The target is an unannotated protein from an Actinomycetes bacterium, or possibly one domain of it.

Target sequence: MITMITKSGATNQIPCVGGVVVHEGKLLIVRRANEPGAGRWSIPGGRVEPGETHSQACVREVYEETGVEVMAGRILGSVERPSPSGGTYSIDDFSCVLVGPAQLTAGDDADEARWVTLSELESLPTVDGLLTELKSWYVFDSMV

Starting nanobody, numbered sequentially along the chain: EVQLVESGGGLVQAGGSLRLSCVASGIDVEDAALAWYRQPPGNERDWVATILDDEIYYADSVKGRFTVSRDNAKNTLYLQMNSLEPEDTATYYCWDNYNQIWGQGTLVTVSS

The predicted pose of the binder on its target:
């Protein structure tokens, strides 16, 4: 019975989201403030909170981290990552659409956000797997 | 091939109205994530409005004056612009987010 509990990995999944926002050939990215991966760049995203849909969580996380207002469009893909707590991060990544200005608003000095070209992205220390995932979703085809 | 073609721009007096059209090919406007942007002379493009599914969002500067709509039979996105002001002078662009495609733009000039 204990094995059945661990085999129901769906009950151990931690729902997360990411937002892929491309505007005028540039990708919206944020630098992680906290470990693991502090100082590495990723797309905006985070955990789904109680009472939210995945789309609502994506919209909230993009705004909190960058000041950019979006709608979450279609899912580009889903990835799973091990969690330090023994569960699995289940991450849905959305194609997002701007519903506001592209101007970035720094939330605080520890929170950095950028619009980057493909060559800038490739020169930055990104979280493991990010470039491969974006390539597989053809995100690079929209970048300059 | 996806193409977006804007039309309906022109010269209008302040307080007047215009309706812009964006005719799409290669996509169905019903299923697309579409937006209107505008570029004032010598400035960056500014977001105007976005439509996705049944949700429509407007920039604060145009709320209550501009209305987005679709005609699925004509595969056309519209921007109805009322109570125009000189600050609305710009080239207006239609944008398809999923395909990352701009139209060619249509110029709107609002005279005082």

Every structure and binding outcome here is a computed prediction, and nothing has been measured.

## Design 1: E55Y

What happens when E55Y puts an aromatic ring in the nanobody's CDR2?

The design scores below the starting sequence, which remains the current lead. Both Glu55 and its replacement rest against Met71, on a target strand, so the larger side chain finds no new partner. Meanwhile, binder Tyr98 loses its hydrogen bond to the backbone of target Arg74, though it is unclear whether that causes the decline.

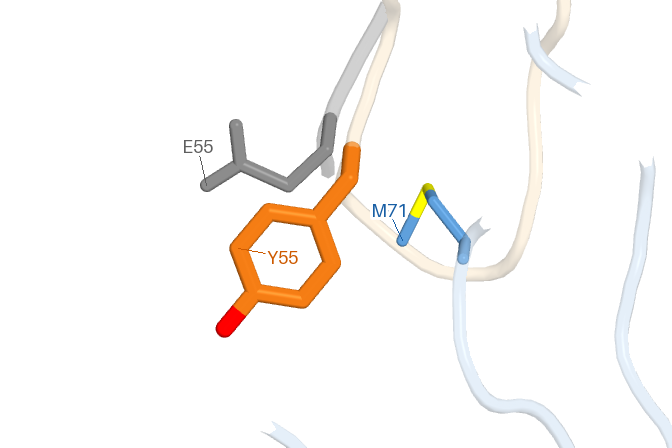
E55Y beside target Met71, with the old side chain in gray, the new one in orange and the target in blue. Throughout, dashed lines are the polar contacts of just the one model drawn; the description keeps to bonds found in a majority of the models.

## Design 2: Y98G

How does removing a CDR3 side chain through Y98G affect the prediction?

The replacement is predicted to be harmless, but brings no gain and is not kept. Tyr98 lies against target Arg74 and hydrogen-bonds to its backbone, whereas glycine only grazes target Ser142. Elsewhere, binder Trp95 meets target His23, and binder Gln100 gains a hydrogen bond to the backbone of target Gly25. These contacts may offset the loss, or the tyrosine may contribute little.

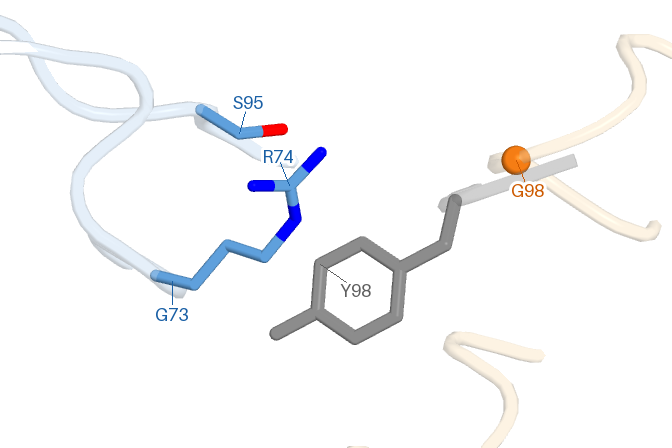
Y98G with target Gly73, Arg74 and Ser95.

## Design 3: A33V and Q100D

What comes of pairing A33V in CDR1 with Q100D in CDR3?

Predicted affinity falls sharply. In the current lead, Ala33 touches target Val97, and Gln100 lies against target Val22 and Ser142. The new design cannot be placed reliably on the target, so its contacts are unknown. Branched valine may crowd a small space, or aspartate may be too short and too costly to bury. Either replacement, or both, could be responsible.

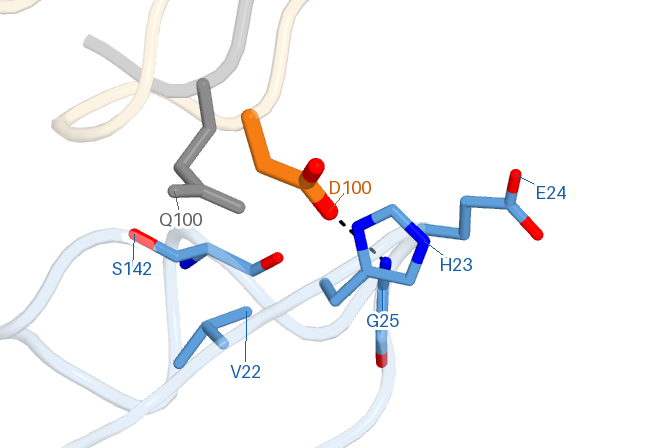
Q100D among target Val22, His23, Glu24, Gly25 and Ser142.

## Design 4: A33Y and Q100N

How do the same positions respond to A33Y and Q100N?

This design scores far below the current lead, and its binding geometry is uncertain. Tyrosine needs much more room than Ala33 occupies beside target Val97. Asparagine keeps the amide of Gln100 but has less reach toward target Val22 and Ser142. Both paired designs enlarge residue 33 and shorten residue 100, so the two explanations cannot be separated.

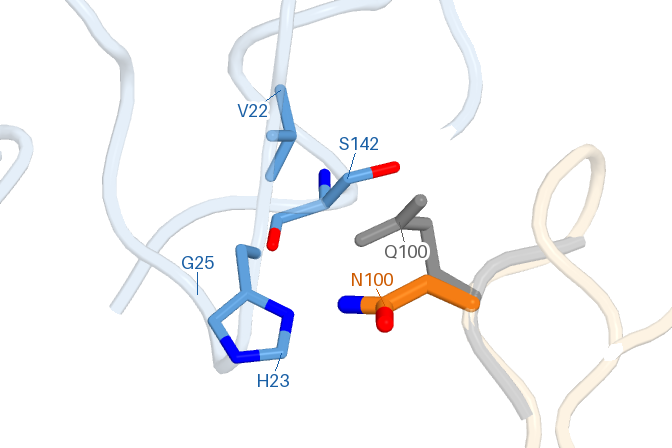
Q100N, laid onto the earlier design's pose, near target Val22, His23, Gly25 and Ser142.

## Design 5: Y98L

What does an aliphatic side chain do in CDR3 with Y98L?

Predicted affinity is essentially unchanged, and the current lead stands. The leucine gives up tyrosine's contacts with target Arg74 and merely brushes target Ser142. Binder Gln100 gains contact with target His23 and a hydrogen bond to the backbone of target Gly25, while binder Asn97 loses its bond to the backbone of target Cys96. The exchange appears roughly even.

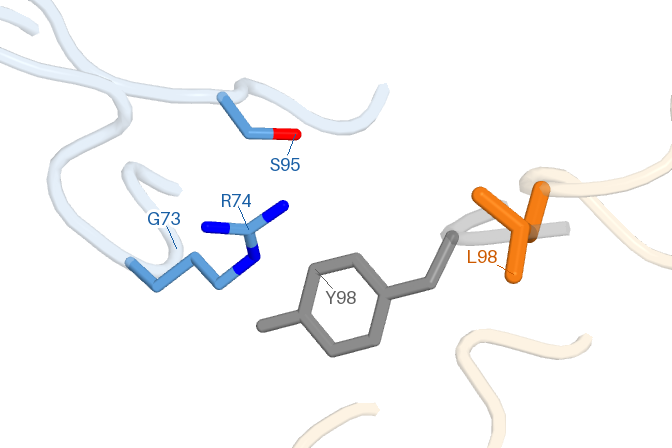
Y98L near target Gly73, Arg74 and Ser95.

## Design 6: Y98M

Where does Y98M, with its flexible, unbranched side chain, rank?

It scores about level with the current lead and is not adopted. Methionine also trades target Arg74 for a faint touch on target Ser142. Binder Trp95 and Gln100 both reach target His23, and Gln100 bonds to the backbone of target Gly25 while leaving Ser142. Since glycine does as well as leucine or methionine, hydrophobic bulk seems to offer little here.

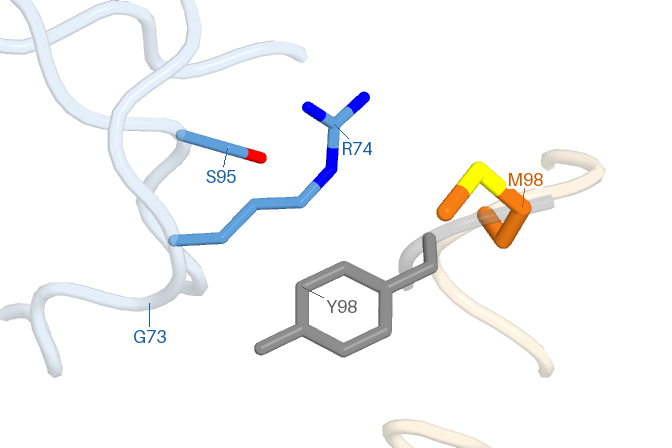
Y98M alongside target Gly73, Arg74 and Ser95.

## Design 7: N97E and Y98F

What follows from the neighbouring CDR3 replacements N97E and Y98F?

The design underperforms badly in silico and yields no dependable model of the complex. In the current lead, binder Asn97 sits against target Val97 and hydrogen-bonds to the backbone of target Cys96. Glutamate is longer and charged, and its side chain cannot donate a hydrogen bond. Phenylalanine removes the hydroxyl from the ring beside target Arg74. The tolerance of binder position 98 makes N97E the likelier cause, though this pair does not isolate it.

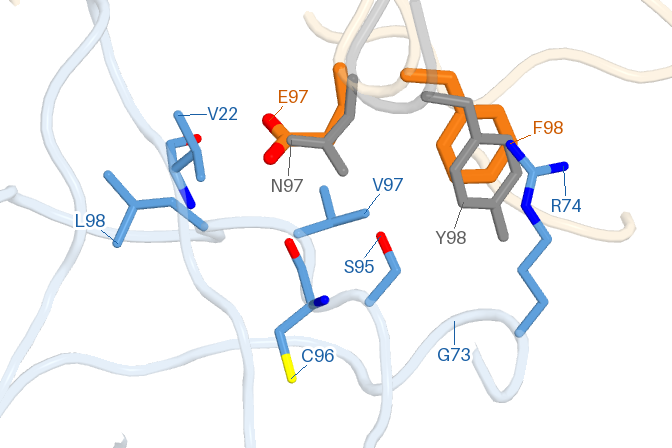
N97E and Y98F with target residues including Arg74, Cys96 and Val97.

## Design 8: T50V

What is the effect of T50V, which exchanges a hydroxyl for a methyl in CDR2?

The replacement is predicted to be harmful. Thr50 nestles against target Val97 and Val99 and hydrogen-bonds to the backbone of target Leu98. Valine has nearly the same shape, which suggests that a polar group is useful beside this stretch of backbone. The new complex is too uncertain to show whether that particular bond is what matters.

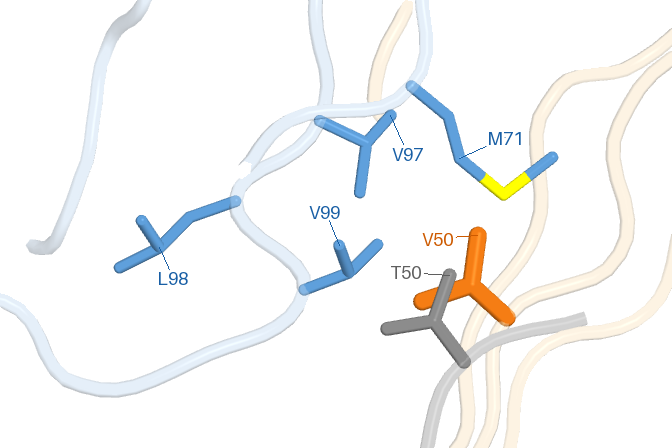
T50V with target Met71, Val97, Leu98 and Val99.

## Design 9: N97Y

How does N97Y fare as a lone replacement in CDR3?

It scores far below the current lead, and no trustworthy pose emerges. This time the loss belongs to binder position 97 alone. The compact amide of asparagine fits against the target strand at Cys96 and Val97, and a bulky ring probably cannot occupy the same space.

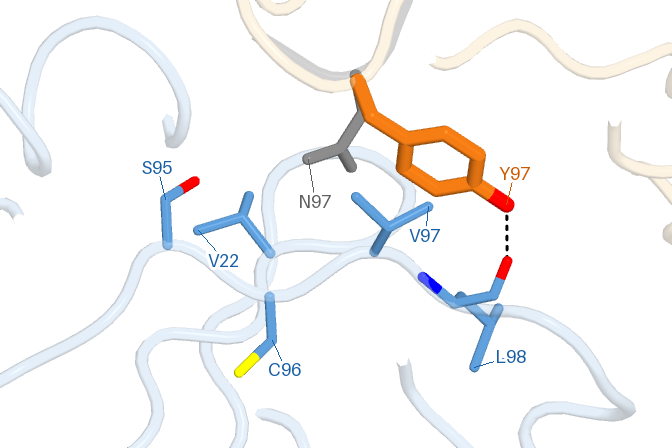
N97Y near target Val22, Ser95, Cys96, Val97 and Leu98.

## Design 10: Y98Q

What happens when Y98Q places a polar amide in CDR3?

Predicted affinity rises, and this design becomes the current lead. Gln98 gives up tyrosine's packing and hydrogen bond at target Arg74 and only skims target Ser142. Binder Trp95 gains target His23, and binder Gln100 bonds to the backbone of target Gly25. Glycine produces the same changes without benefit, so the contacts do not explain the gain. Glutamine may simply suit a partly exposed position.

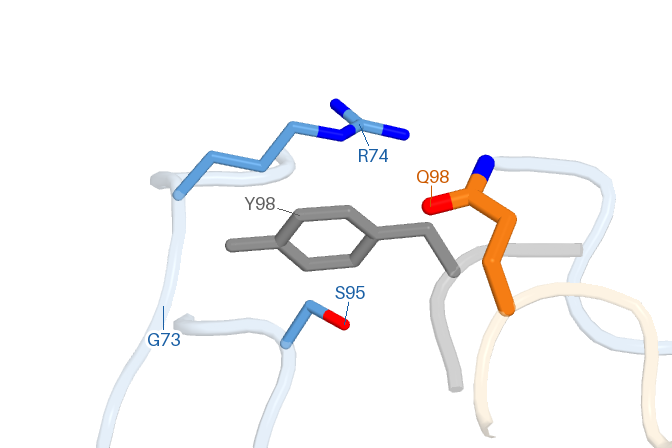
Y98Q with target Gly73, Arg74 and Ser95.

## Design 11: L52K and N97V

With Y98Q carried forward, what do L52K in CDR2 and N97V in CDR3 bring?

Together they are predicted to be very harmful, leaving the binder without a reliable placement. Lysine introduces a charge where Leu52 makes a hydrophobic contact with target Met71. Valine removes the amide that binder Asn97 presents to the target strand. The result fits the earlier sensitivity of position 97, but lysine may share the blame.

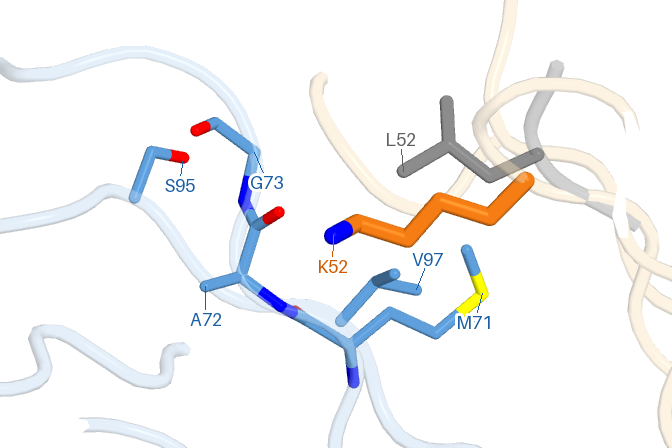
L52K, laid onto the earlier design's pose, with target Met71, Ala72, Gly73, Ser95 and Val97.

## Design 12: L52I

Does moving a side-chain branch in CDR2, as L52I does, make a difference?

The modelled interface deteriorates, so leucine stays. Ile52 keeps the contact with target Met71 and adds target Val97, while binder Asp53 takes over from Glu55 in touching Met71. Branching closer to the backbone may nudge the loop into a less favorable arrangement. Touching more of the target does not guarantee a better fit.

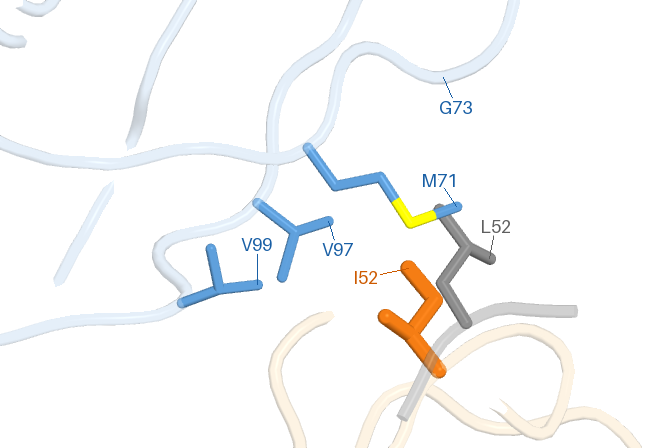
L52I beside target Met71, Gly73, Val97 and Val99.

## Design 13: L52M and N97E

How does combining L52M in CDR2 with N97E in CDR3 turn out?

Predicted affinity drops steeply, and the new contacts cannot be assigned with confidence. Methionine preserves the hydrophobic character of Leu52 beside target Met71, whereas glutamate brings extra length and charge next to target Val97. Every design that replaces binder Asn97 has fared very poorly, so suspicion falls mainly on N97E.

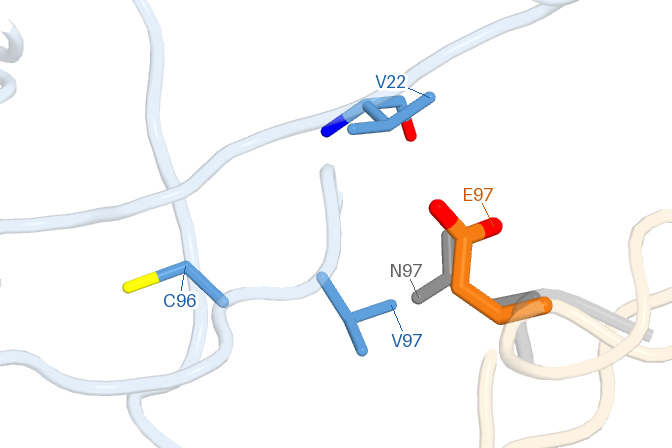
N97E with target Val22, Cys96 and Val97.

## Design 14: Y57D

What results when Y57D exchanges a CDR2 ring for a short acidic side chain?

The design scores far above the current lead and takes its place. Tyr57 spans target Met71 and Val99, while Asp57 touches only Val99. No new contact accounts for so large a gain. One possibility is that the ring fits awkwardly across these residues, and that a smaller, readily solvated group lets the surfaces settle together.

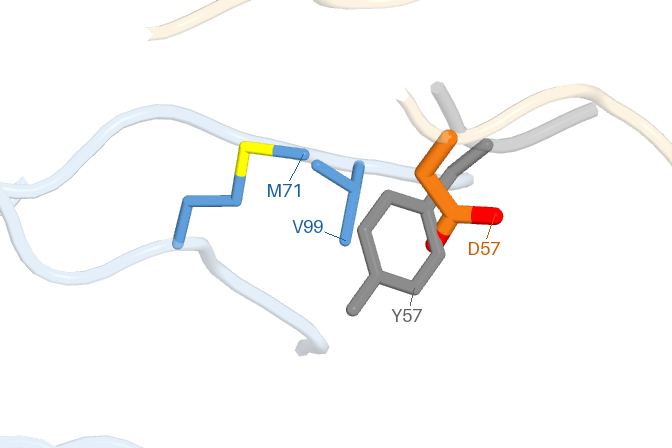
Y57D beside target Met71 and Val99.

## Design 15: L52M

On a lead carrying Y57D and Y98Q, what does L52M do by itself?

Predicted affinity holds steady, and the replacement is not retained. Met52 keeps leucine's contact with target Met71 and extends to target Gly73 and Val97. However, binder Ala33 and Thr50 lose touch with Val97, and Thr50 loses its bond to the backbone of target Leu98. The gains and losses seem to cancel. This tolerance further implicates N97E in design 13, although the background differs.

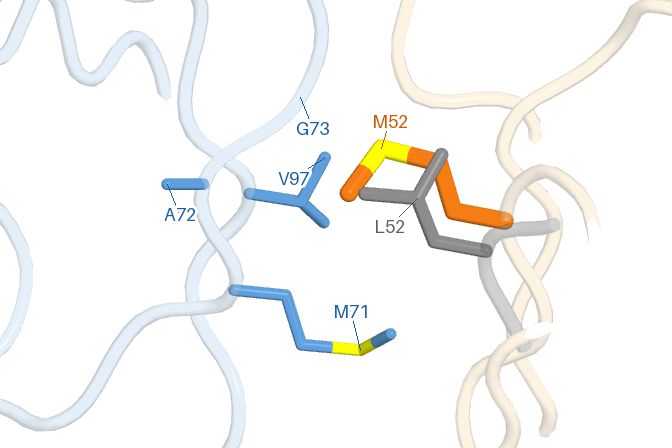
L52M among target Met71, Ala72, Gly73 and Val97.

## Design 16: D28I and D57K

What is the outcome of D28I in CDR1 together with the charge reversal D57K in CDR2?

The pair outperforms the current lead in silico, and both replacements are carried forward. Residue 28 has no persistent target contact before or after. Lys57 lies against target Met71, whereas aspartate touches target Val99. Binder Ala33 and Thr50 lose target Val97, and Thr50 no longer bonds to the backbone of target Leu98, so those contacts appear dispensable here. Lysine may lay its carbon chain on the methionine while keeping its charge in water, but its effect cannot be separated from that of D28I.

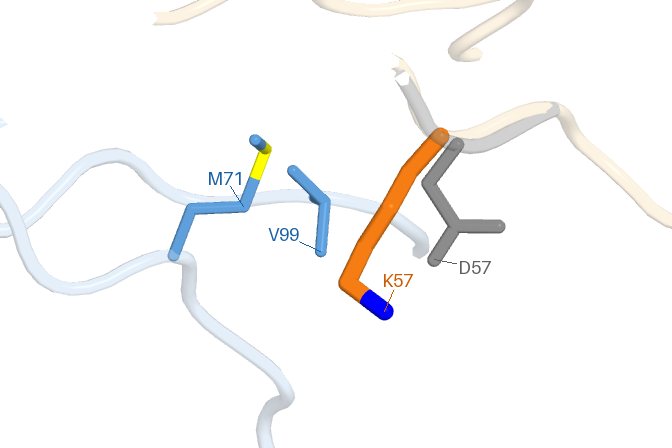
D57K near target Met71 and Val99.

## Design 17: K57F

How does the hydrophobic ring of K57F do at this CDR2 position?

The modelled interface deteriorates greatly, and lysine stays. Phe57 keeps target Met71 and adds target Val99, as tyrosine does. Binder Thr50 regains its bond to the backbone of target Leu98 but leaves Met71. In CDR3, Gln98 loses a backbone hydrogen bond with target Ser142, and Gln100 loses its packing on that serine. Both aromatic residues do poorly at position 57, suggesting that a rigid ring there shifts how the whole binder sits.

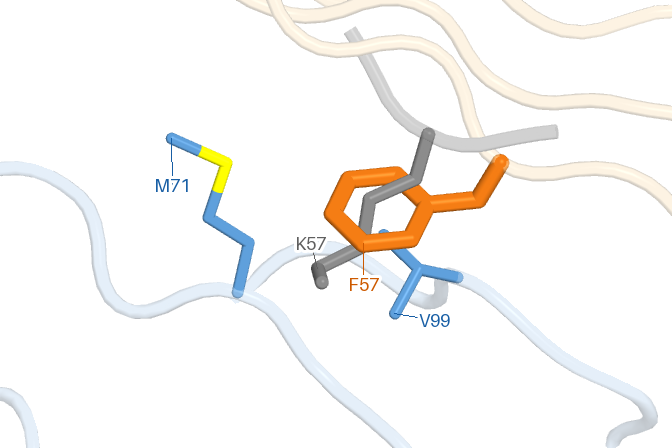
K57F with target Met71 and Val99.

## What the predictions favor

The best design overall is design 16, which carries D28I, Y57K and Y98Q relative to the start and has far higher predicted affinity.

Final sequence: EVQLVESGGGLVQAGGSLRLSCVASGIIVEDAALAWYRQPPGNERDWVATILDDEIKYADSVKGRFTVSRDNAKNTLYLQMNSLEPEDTATYYCWDNQNQIWGQGTLVTVSS

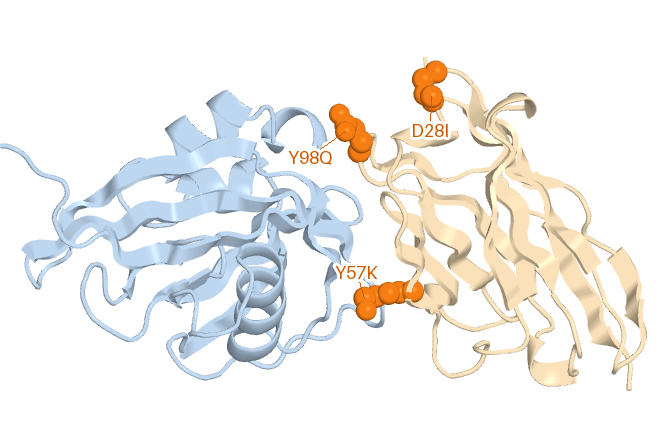
The whole final complex, with the target in pale blue, the binder in pale orange and side chains that differ from the start as orange spheres.

In this confidently modelled complex, CDR2 covers a hydrophobic patch. Binder Thr50, Leu52, Glu55 and Lys57 surround target Met71, Thr50 also meets target Val99, and framework Trp47 lies on target Val99 and Gly100. The predictions favor a small polar threonine at 50, leucine or methionine over isoleucine at 52, and glutamate over tyrosine at 55. At 57, designs with a charged side chain of either sign do much better than those with an aromatic ring.

CDR3 and the framework hold the target segment from Val22 to Gly25. Binder Gln100 hydrogen-bonds to the backbone of target Val22, Glu24 and Gly25, while binder Tyr37, Trp95 and Trp102 together cover target His23 and Glu24. Binder Asn97 rests on target Val97, and Gln98 makes a backbone hydrogen bond with Ser142 on a target helix. The predictions favor neutral amides here: asparagine at 97 most clearly, glutamine at the otherwise tolerant 98, and probably glutamine at 100.

The changes they argue against in the binder are replacing Asn97, removing the hydroxyl of Thr50 and placing a ring at 57. Enlarging Ala33 while shortening Gln100 is also strongly disfavored, though neither change is tested alone.